The target is a YCII-related domain-containing protein.

Target sequence: MKHLLLIPNNPDTWKTIDPAEIDAIMQAHTSLQQELLASGEFVEASELSEEAKFVTSNDGKYTVTDGPFIETKEFMAGYYIVDCVDMERAVEIAGKLGEAKLWPIEIRRINA

Starting minibinder sequence: IPEEMMTRRQKLERLRKQVEAFLKEKEAAHAEAIAKGASDKRQRALRSHARFVGYWLRRVERFL

Predicted complex (target, then binder):
Amino acid sequence: MKHLLLIPNNPDTWKTIDPAEIDAIMQAHTSLQQELLASGEFVEASELSEEAKFVTSNDGKYTVTDGPFIETKEFMAGYYIVDCVDMERAVEIAGKLGEAKLWPIEIRRINA
Amino acid sequence: IPEEMMTRRQKLERLRKQVEAFLKEKEAAHAEAIAKGASDKRQRALRSHARFVGYWLRRVERFL
């Protein structure tokens, strides 16, 4: 079953974080992707841009905004799609990411 | 320079060099897989790894 892991980011956190922690987070991503490829659970992963557009349509007219959330600088910085046996396994996978120590990682099953 | 004497900028520059070297390693693995006619699945996986390390290199560079 495919699961989407949404990794948020707050740019202010990165300004002060120790580079050793940046390295550890990157290494955890690299190790996790190698593990998931070996187990057959890896589908894809990517970084997302900070730029976001929100579109509302009314009577064939579009309203476009740049701001994703009113109360936070957070944005979705990246994602994984993993094909694993259940949500419990998806939680285990997400728990291996260093970002889980900094902010919550959202997990959603993709209903196919 | 001993680790305890390094500034944040010095640590980031070292990290950038390490990540850049790691990217070159992943790009070479992808190119070798293409040259050897590896499966489409393996070629896509190695390309994805190289692109992912490239994203991290750009993130580190933004902190400098």

All structures and binding effects described here are computed rather than measured.

## Variant 1: R8E and Y55F

Binder Arg8, in helix 1, hydrogen-bonds to the backbone of target Trp14, Lys15 and Ile17, while binder Tyr55, in helix 2, rests against target Glu47. Our model suggests that R8E and Y55F together hinder recognition of the target, so the starting sequence remains the working design. The variant cannot be placed reliably on the target. Glutamate cannot donate hydrogen bonds as arginine does, which may explain the loss, but the two substitutions are not tested separately.

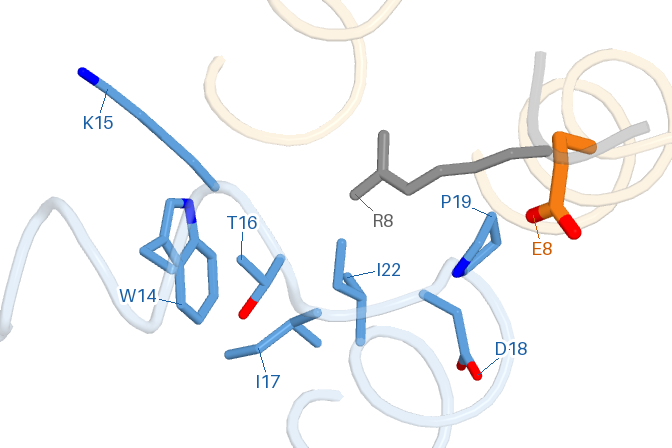
R8E near target Trp14, Lys15 and Ile17, with the old side chain in gray, the new one in orange and target residues in blue. These views use one predicted model apiece and draw its polar contacts as dashes; a bond that most other predictions lack is treated as absent in the text.

## Variant 2: H49T

Binder His49, in helix 2, lies against target Gln33. With H49T, predicted affinity is essentially flat, and histidine stays. Threonine touches target Thr30 and hydrogen-bonds to Gln33 through both side chain and backbone, but these added contacts bring no evident benefit.

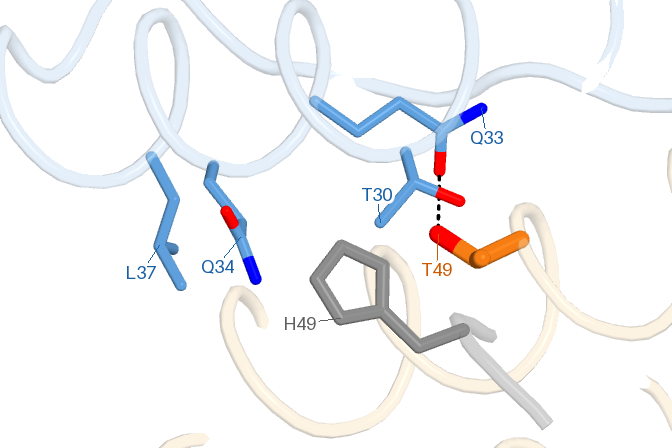
H49T beside target Thr30, Gln33, Gln34 and Leu37.

## Variant 3: R8E and K11R

This variant changes binder Arg8, the partner of the target backbone, along with binder Lys11, which touches target Pro19. With R8E and K11R, the binder is predicted to bind worse, and neither is kept. No dependable bound structure emerges. Sharing R8E with variant 1 casts suspicion on that substitution, although a contribution from K11R cannot be excluded.

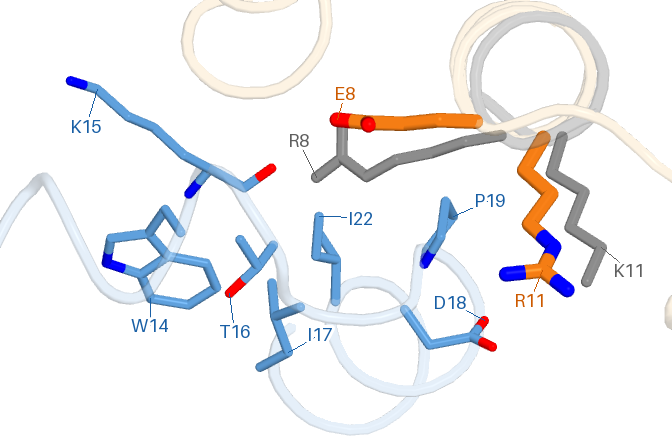
R8E and K11R, laid onto the earlier design's pose, near target Trp14, Lys15, Ile17 and Pro19.

## Variant 4: L15H

Binder Leu15, in helix 1, sits against target Ile22 and Asp23. The L15H substitution reduces predicted affinity and is discarded. The bound arrangement is too uncertain to describe, but a rigid, polar imidazole is plausibly a poorer partner than leucine for the target's isoleucine.

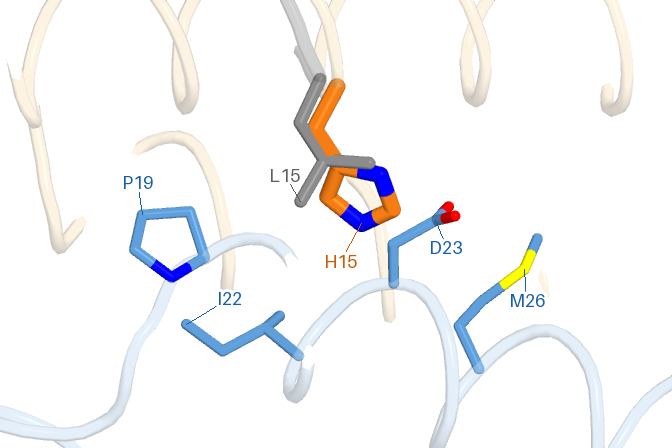
L15H among target Pro19, Ile22, Asp23 and Met26.

## Variant 5: W56E

Binder Trp56, in helix 2, covers target Trp14, Ile22, Ile25, Met26 and His29. Set against the working design, the W56E variant shows inferior modelled binding and is dropped. It has no well-defined position on the target. A likely cause is the cost of stripping water from a charged carboxylate to place it on this largely nonpolar patch.

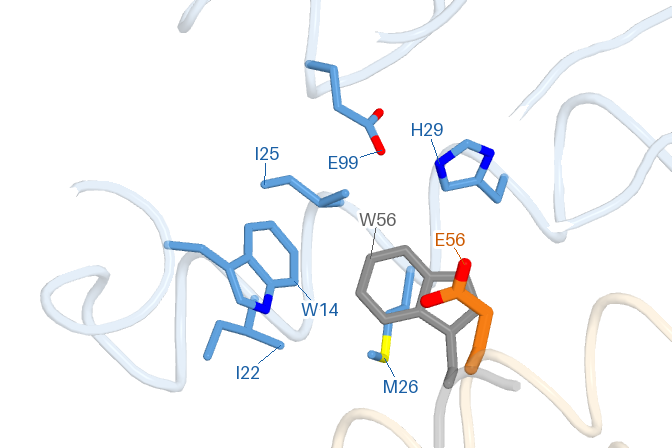
W56E facing target Trp14, Ile22, Ile25, Met26 and His29.

## Variant 6: F63L

Binder Phe63, near the end of helix 2, contacts target Trp14. In silico, the F63L variant's affinity improves over the working design, and the substitution is carried forward. Leucine meets the same tryptophan, so the contacts alone do not explain the gain. Its smaller aliphatic side chain may settle more easily against the indole ring.

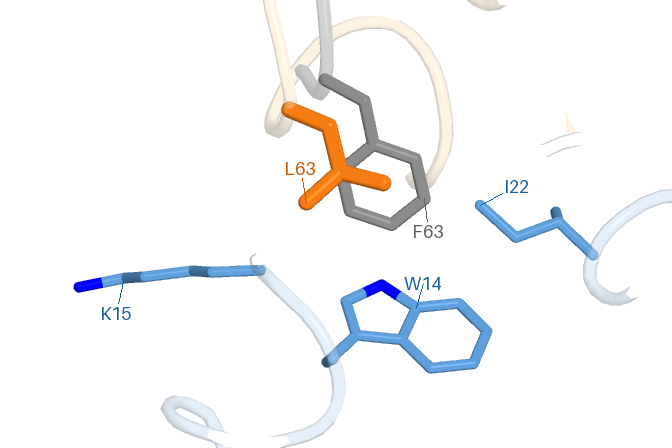
F63L beside target Trp14, Lys15 and Ile22.

## Variant 7: L12R and R59A

Binder Leu12, in helix 1, rests on target Pro19, while binder Arg59, in helix 2, only grazes target Trp14, Glu47 and Glu99. Our model suggests that L12R with R59A severely hinders recognition, and the pair is rejected. No trustworthy complex is obtained. L12R puts a charge against a nonpolar proline ring, and R59A removes one near acidic target residues; either or both could be responsible.

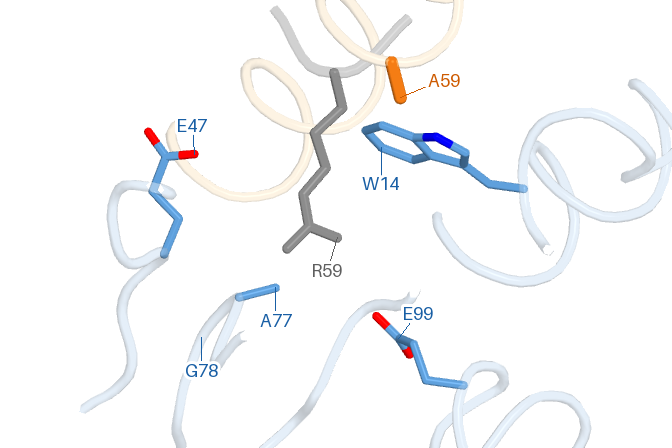
R59A near target Trp14, Glu47 and Glu99.

## Variant 8: L15V and H49L

In the working design, binder Leu15 contacts target Pro19, Ile22 and Asp23, and binder His49 just brushes target Thr30 and Gln34. Predicted affinity holds level with L15V and H49L, so neither is adopted. Valine keeps target Pro19 and Ile22 but loses Asp23, while the new leucine lies against target His29 and Thr30. Both changes may be harmless, or a loss at one site may cancel a gain at the other.

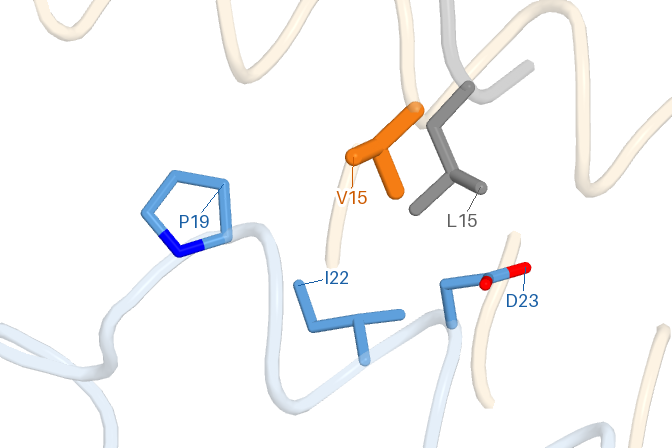
L15V next to target Pro19, Ile22 and Asp23.

## Variant 9: Y55H

Y55H replaces the binder tyrosine that leans on target Glu47. The binder is expected to bind about as well as before, and tyrosine is retained. Histidine preserves the contact and adds a hydrogen bond to the glutamate. Such a bond may gain little because it replaces bonds that both partners already make with water.

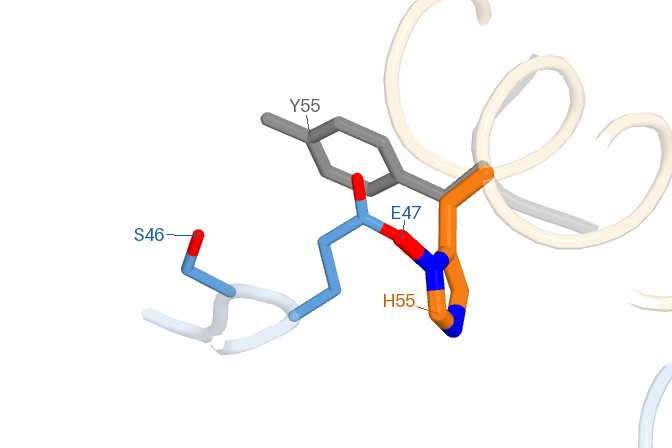
Y55H alongside target Ser46 and Glu47.

## Variant 10: Q18K

Binder Gln18, in helix 1, has no consistent contact with the target. The Q18K substitution enhances predicted affinity and joins F63L in the working design. Lysine lies against target Asp23 and forms a salt bridge with it, while binder Tyr55 gains a contact with target Ser46. The benefit probably comes from giving the aspartate a complementary charge at a previously idle position.

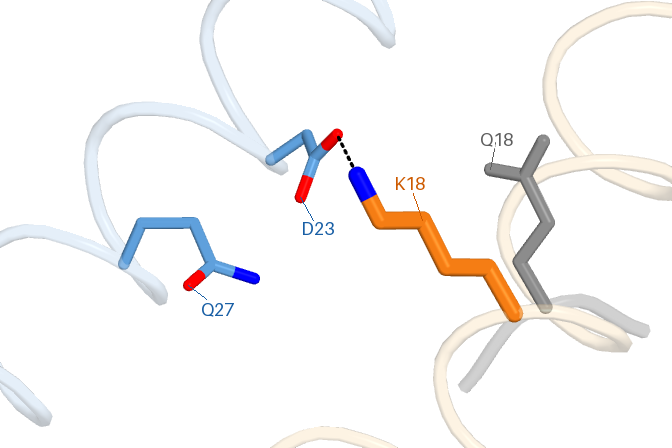
Q18K near target Asp23 and Gln27.

## Variant 11: Y55A

Y55A removes the ring of binder Tyr55, which now touches target Ser46 and Glu47. Compared with the working design, the variant is indistinguishable in modelled binding and is not carried forward. Alanine scarcely reaches the glutamate, which suggests that the ring's contacts contribute little.

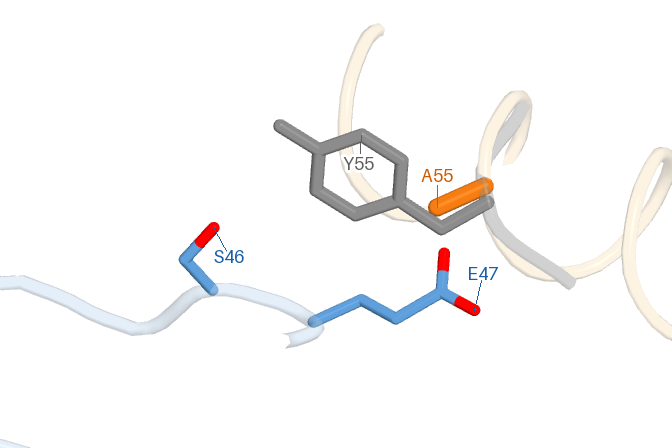
Y55A alongside target Ser46 and Glu47.

## Variant 12: H49I

Binder His49 at this stage contacts target Leu37. In silico, H49I raises affinity above that of the working design, and it is adopted. Isoleucine nestles against target Thr30, Gln33 and Gln34, and its backbone hydrogen-bonds to Gln33. Binder Ser48 also bonds to that glutamine and binder Phe22 gains target Met26 and Gln27, although binder Arg62 loses its salt bridge to target Glu47.

Isoleucine branches near the backbone, like threonine, but offers more nonpolar surface, a combination that may suit this target helix. Leucine's result is harder to read because it is paired with L15V.

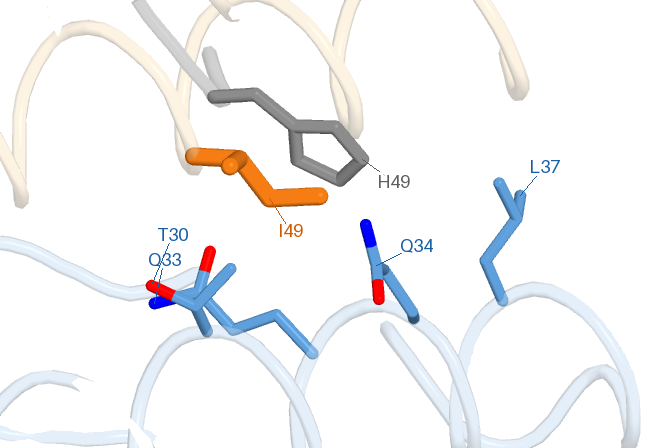
H49I beside target Thr30, Gln33, Gln34 and Leu37.

## Variant 13: K18R

Binder Lys18 both rests against target Asp23 and pairs with its charge. Predicted affinity goes down with K18R, so lysine stays. Arginine preserves the salt bridge but not the close packing. Contacts shift elsewhere too, with some gained and others lost, including that of binder Leu15 with target Pro19. Charge alone seems insufficient, and the broad guanidinium group may fit less well than lysine's slender tip.

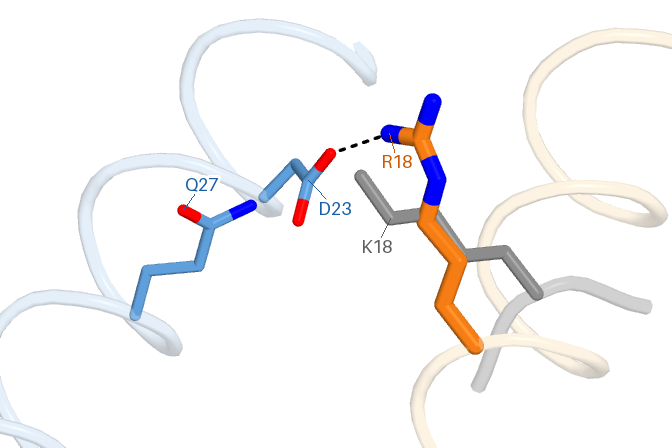
K18R near target Asp23 and Gln27.

## Variant 14: F22L and W56Q

Binder Phe22, in helix 1, contacts target Met26, Gln27 and Thr30, and binder Trp56 still spans target Trp14, Ile22, Ile25, Met26 and His29. With F22L and W56Q, the binder is predicted to bind better, and both enter the working design. Leucine keeps only target Thr30 and glutamine only target Met26. Elsewhere, binder Ser48 gains a contact with target Glu44 and a hydrogen bond to the backbone of target Ala45.

Smaller side chains may let the helices seat differently, though neither substitution can be credited alone. The contrast with W56E suggests that the difficulty there is the negative charge more than the missing ring.

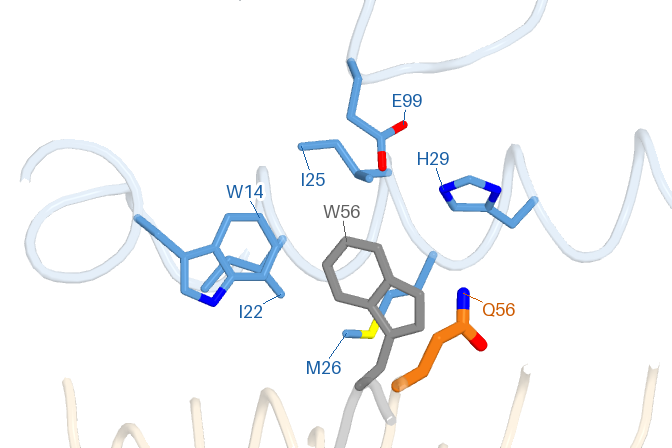
W56Q facing target Trp14, Ile22, Ile25, Met26 and His29.

## Variant 15: I34K

Binder Ile34, in helix 1, makes no lasting contact with the target. The I34K substitution is neutral with respect to predicted affinity and is not kept. Lysine finds no partner either, as expected for a position away from the interface.

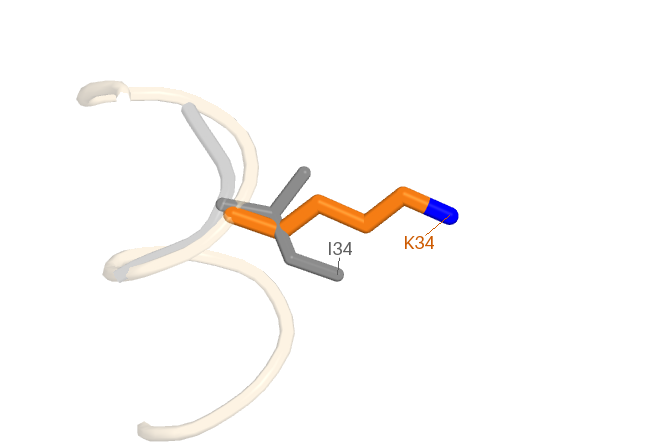
I34K, with no target residue close enough to be drawn.

## Variant 16: L15W

L15W puts a large indole in place of binder Leu15, which contacts target Ile22 and Asp23. Set against the working design, the variant is far inferior in modelled binding and is rejected. Tryptophan keeps both partners and also reaches target Met26, but binder Lys18 no longer packs against target Asp23, and binder Val60 loses target Met26. The ring probably crowds its neighbors. Together with the histidine and valine variants, this points to a site suited to a modest aliphatic side chain.

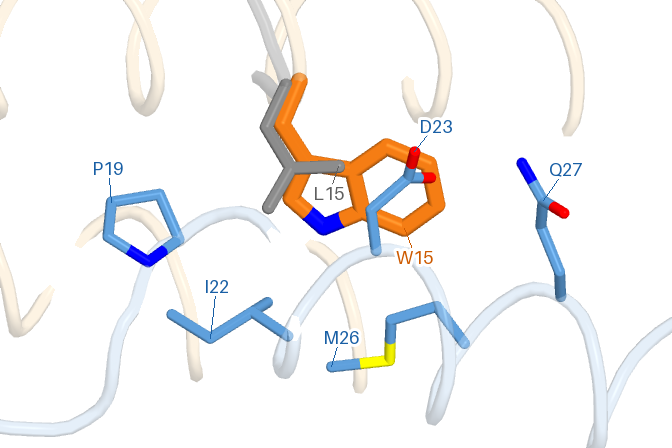
L15W among target Pro19, Ile22, Asp23 and Met26.

## Variant 17: Y55S

Binder Tyr55 still lies against target Ser46 and Glu47. In silico, the Y55S variant's affinity is on par with that of the working design, which stays unchanged. Serine touches and hydrogen-bonds to the glutamate, and binder Arg59 gains a contact with it too. As with histidine and alanine, the identity of this side chain appears to matter little.

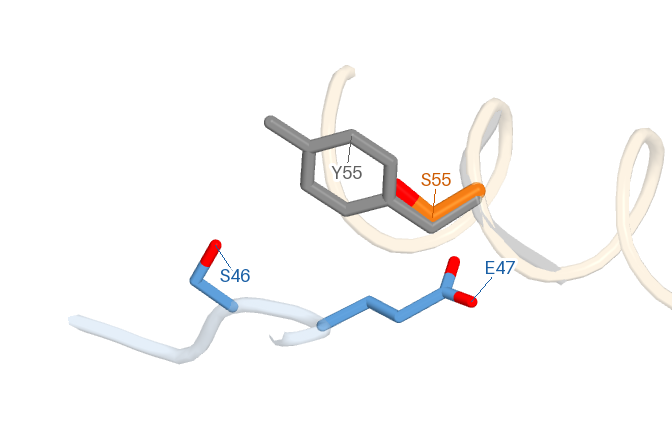
Y55S alongside target Ser46 and Glu47.

## The final design

The best design is variant 14, which carries Q18K, F22L, H49I, W56Q and F63L. Its interface is modelled with confidence, and its predicted binding is far better than that of the starting minibinder.

Final sequence: IPEEMMTRRQKLERLRKKVEALLKEKEAAHAEAIAKGASDKRQRALRSIARFVGYQLRRVERLL

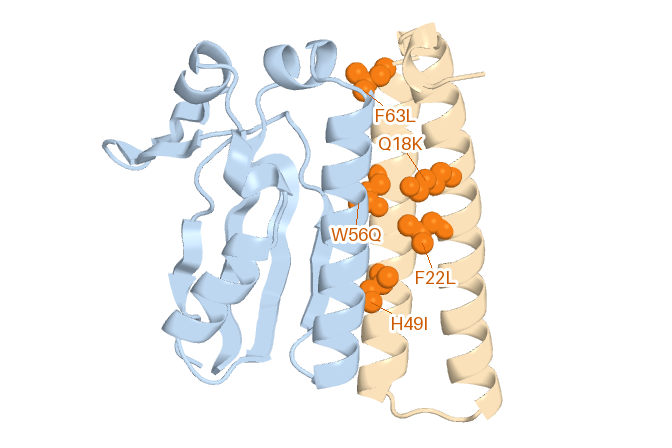
The final complex, with the target in pale blue, the binder in pale orange and the side chains that differ from the start as orange spheres.

## What the target wants from a binder

On binder helix 1, the predictions favor a modest aliphatic residue such as leucine at position 15, against target Ile22, and lysine at 18, paired with target Asp23. They also support keeping binder Arg8 bonded to the backbone of target Lys15 and Ile17, binder Lys11 and Leu12 against target Pro19 and, on helix 2, Arg59 against target Trp14, although these positions are changed only in pairs.

Elsewhere on helix 2, they favor isoleucine at 49, which in the final complex meets target Gln33 and Phe42, and leucine at 63, against target Trp14. Binder Leu22 and Gln56 are preferred as a pair over the original aromatics. Binder Ser48 and Phe52 engage the target strand around Ala45, but their importance is untested. Binder position 55 tolerates histidine, alanine or serine, and position 34 accepts lysine.

The predictions argue against histidine and especially tryptophan at binder position 15, arginine at 18 and glutamate at 56, as well as combinations containing R8E and the pairing of L12R with R59A. Overall, they favor side chains matched to each site in size and charge over those that simply touch more of the target.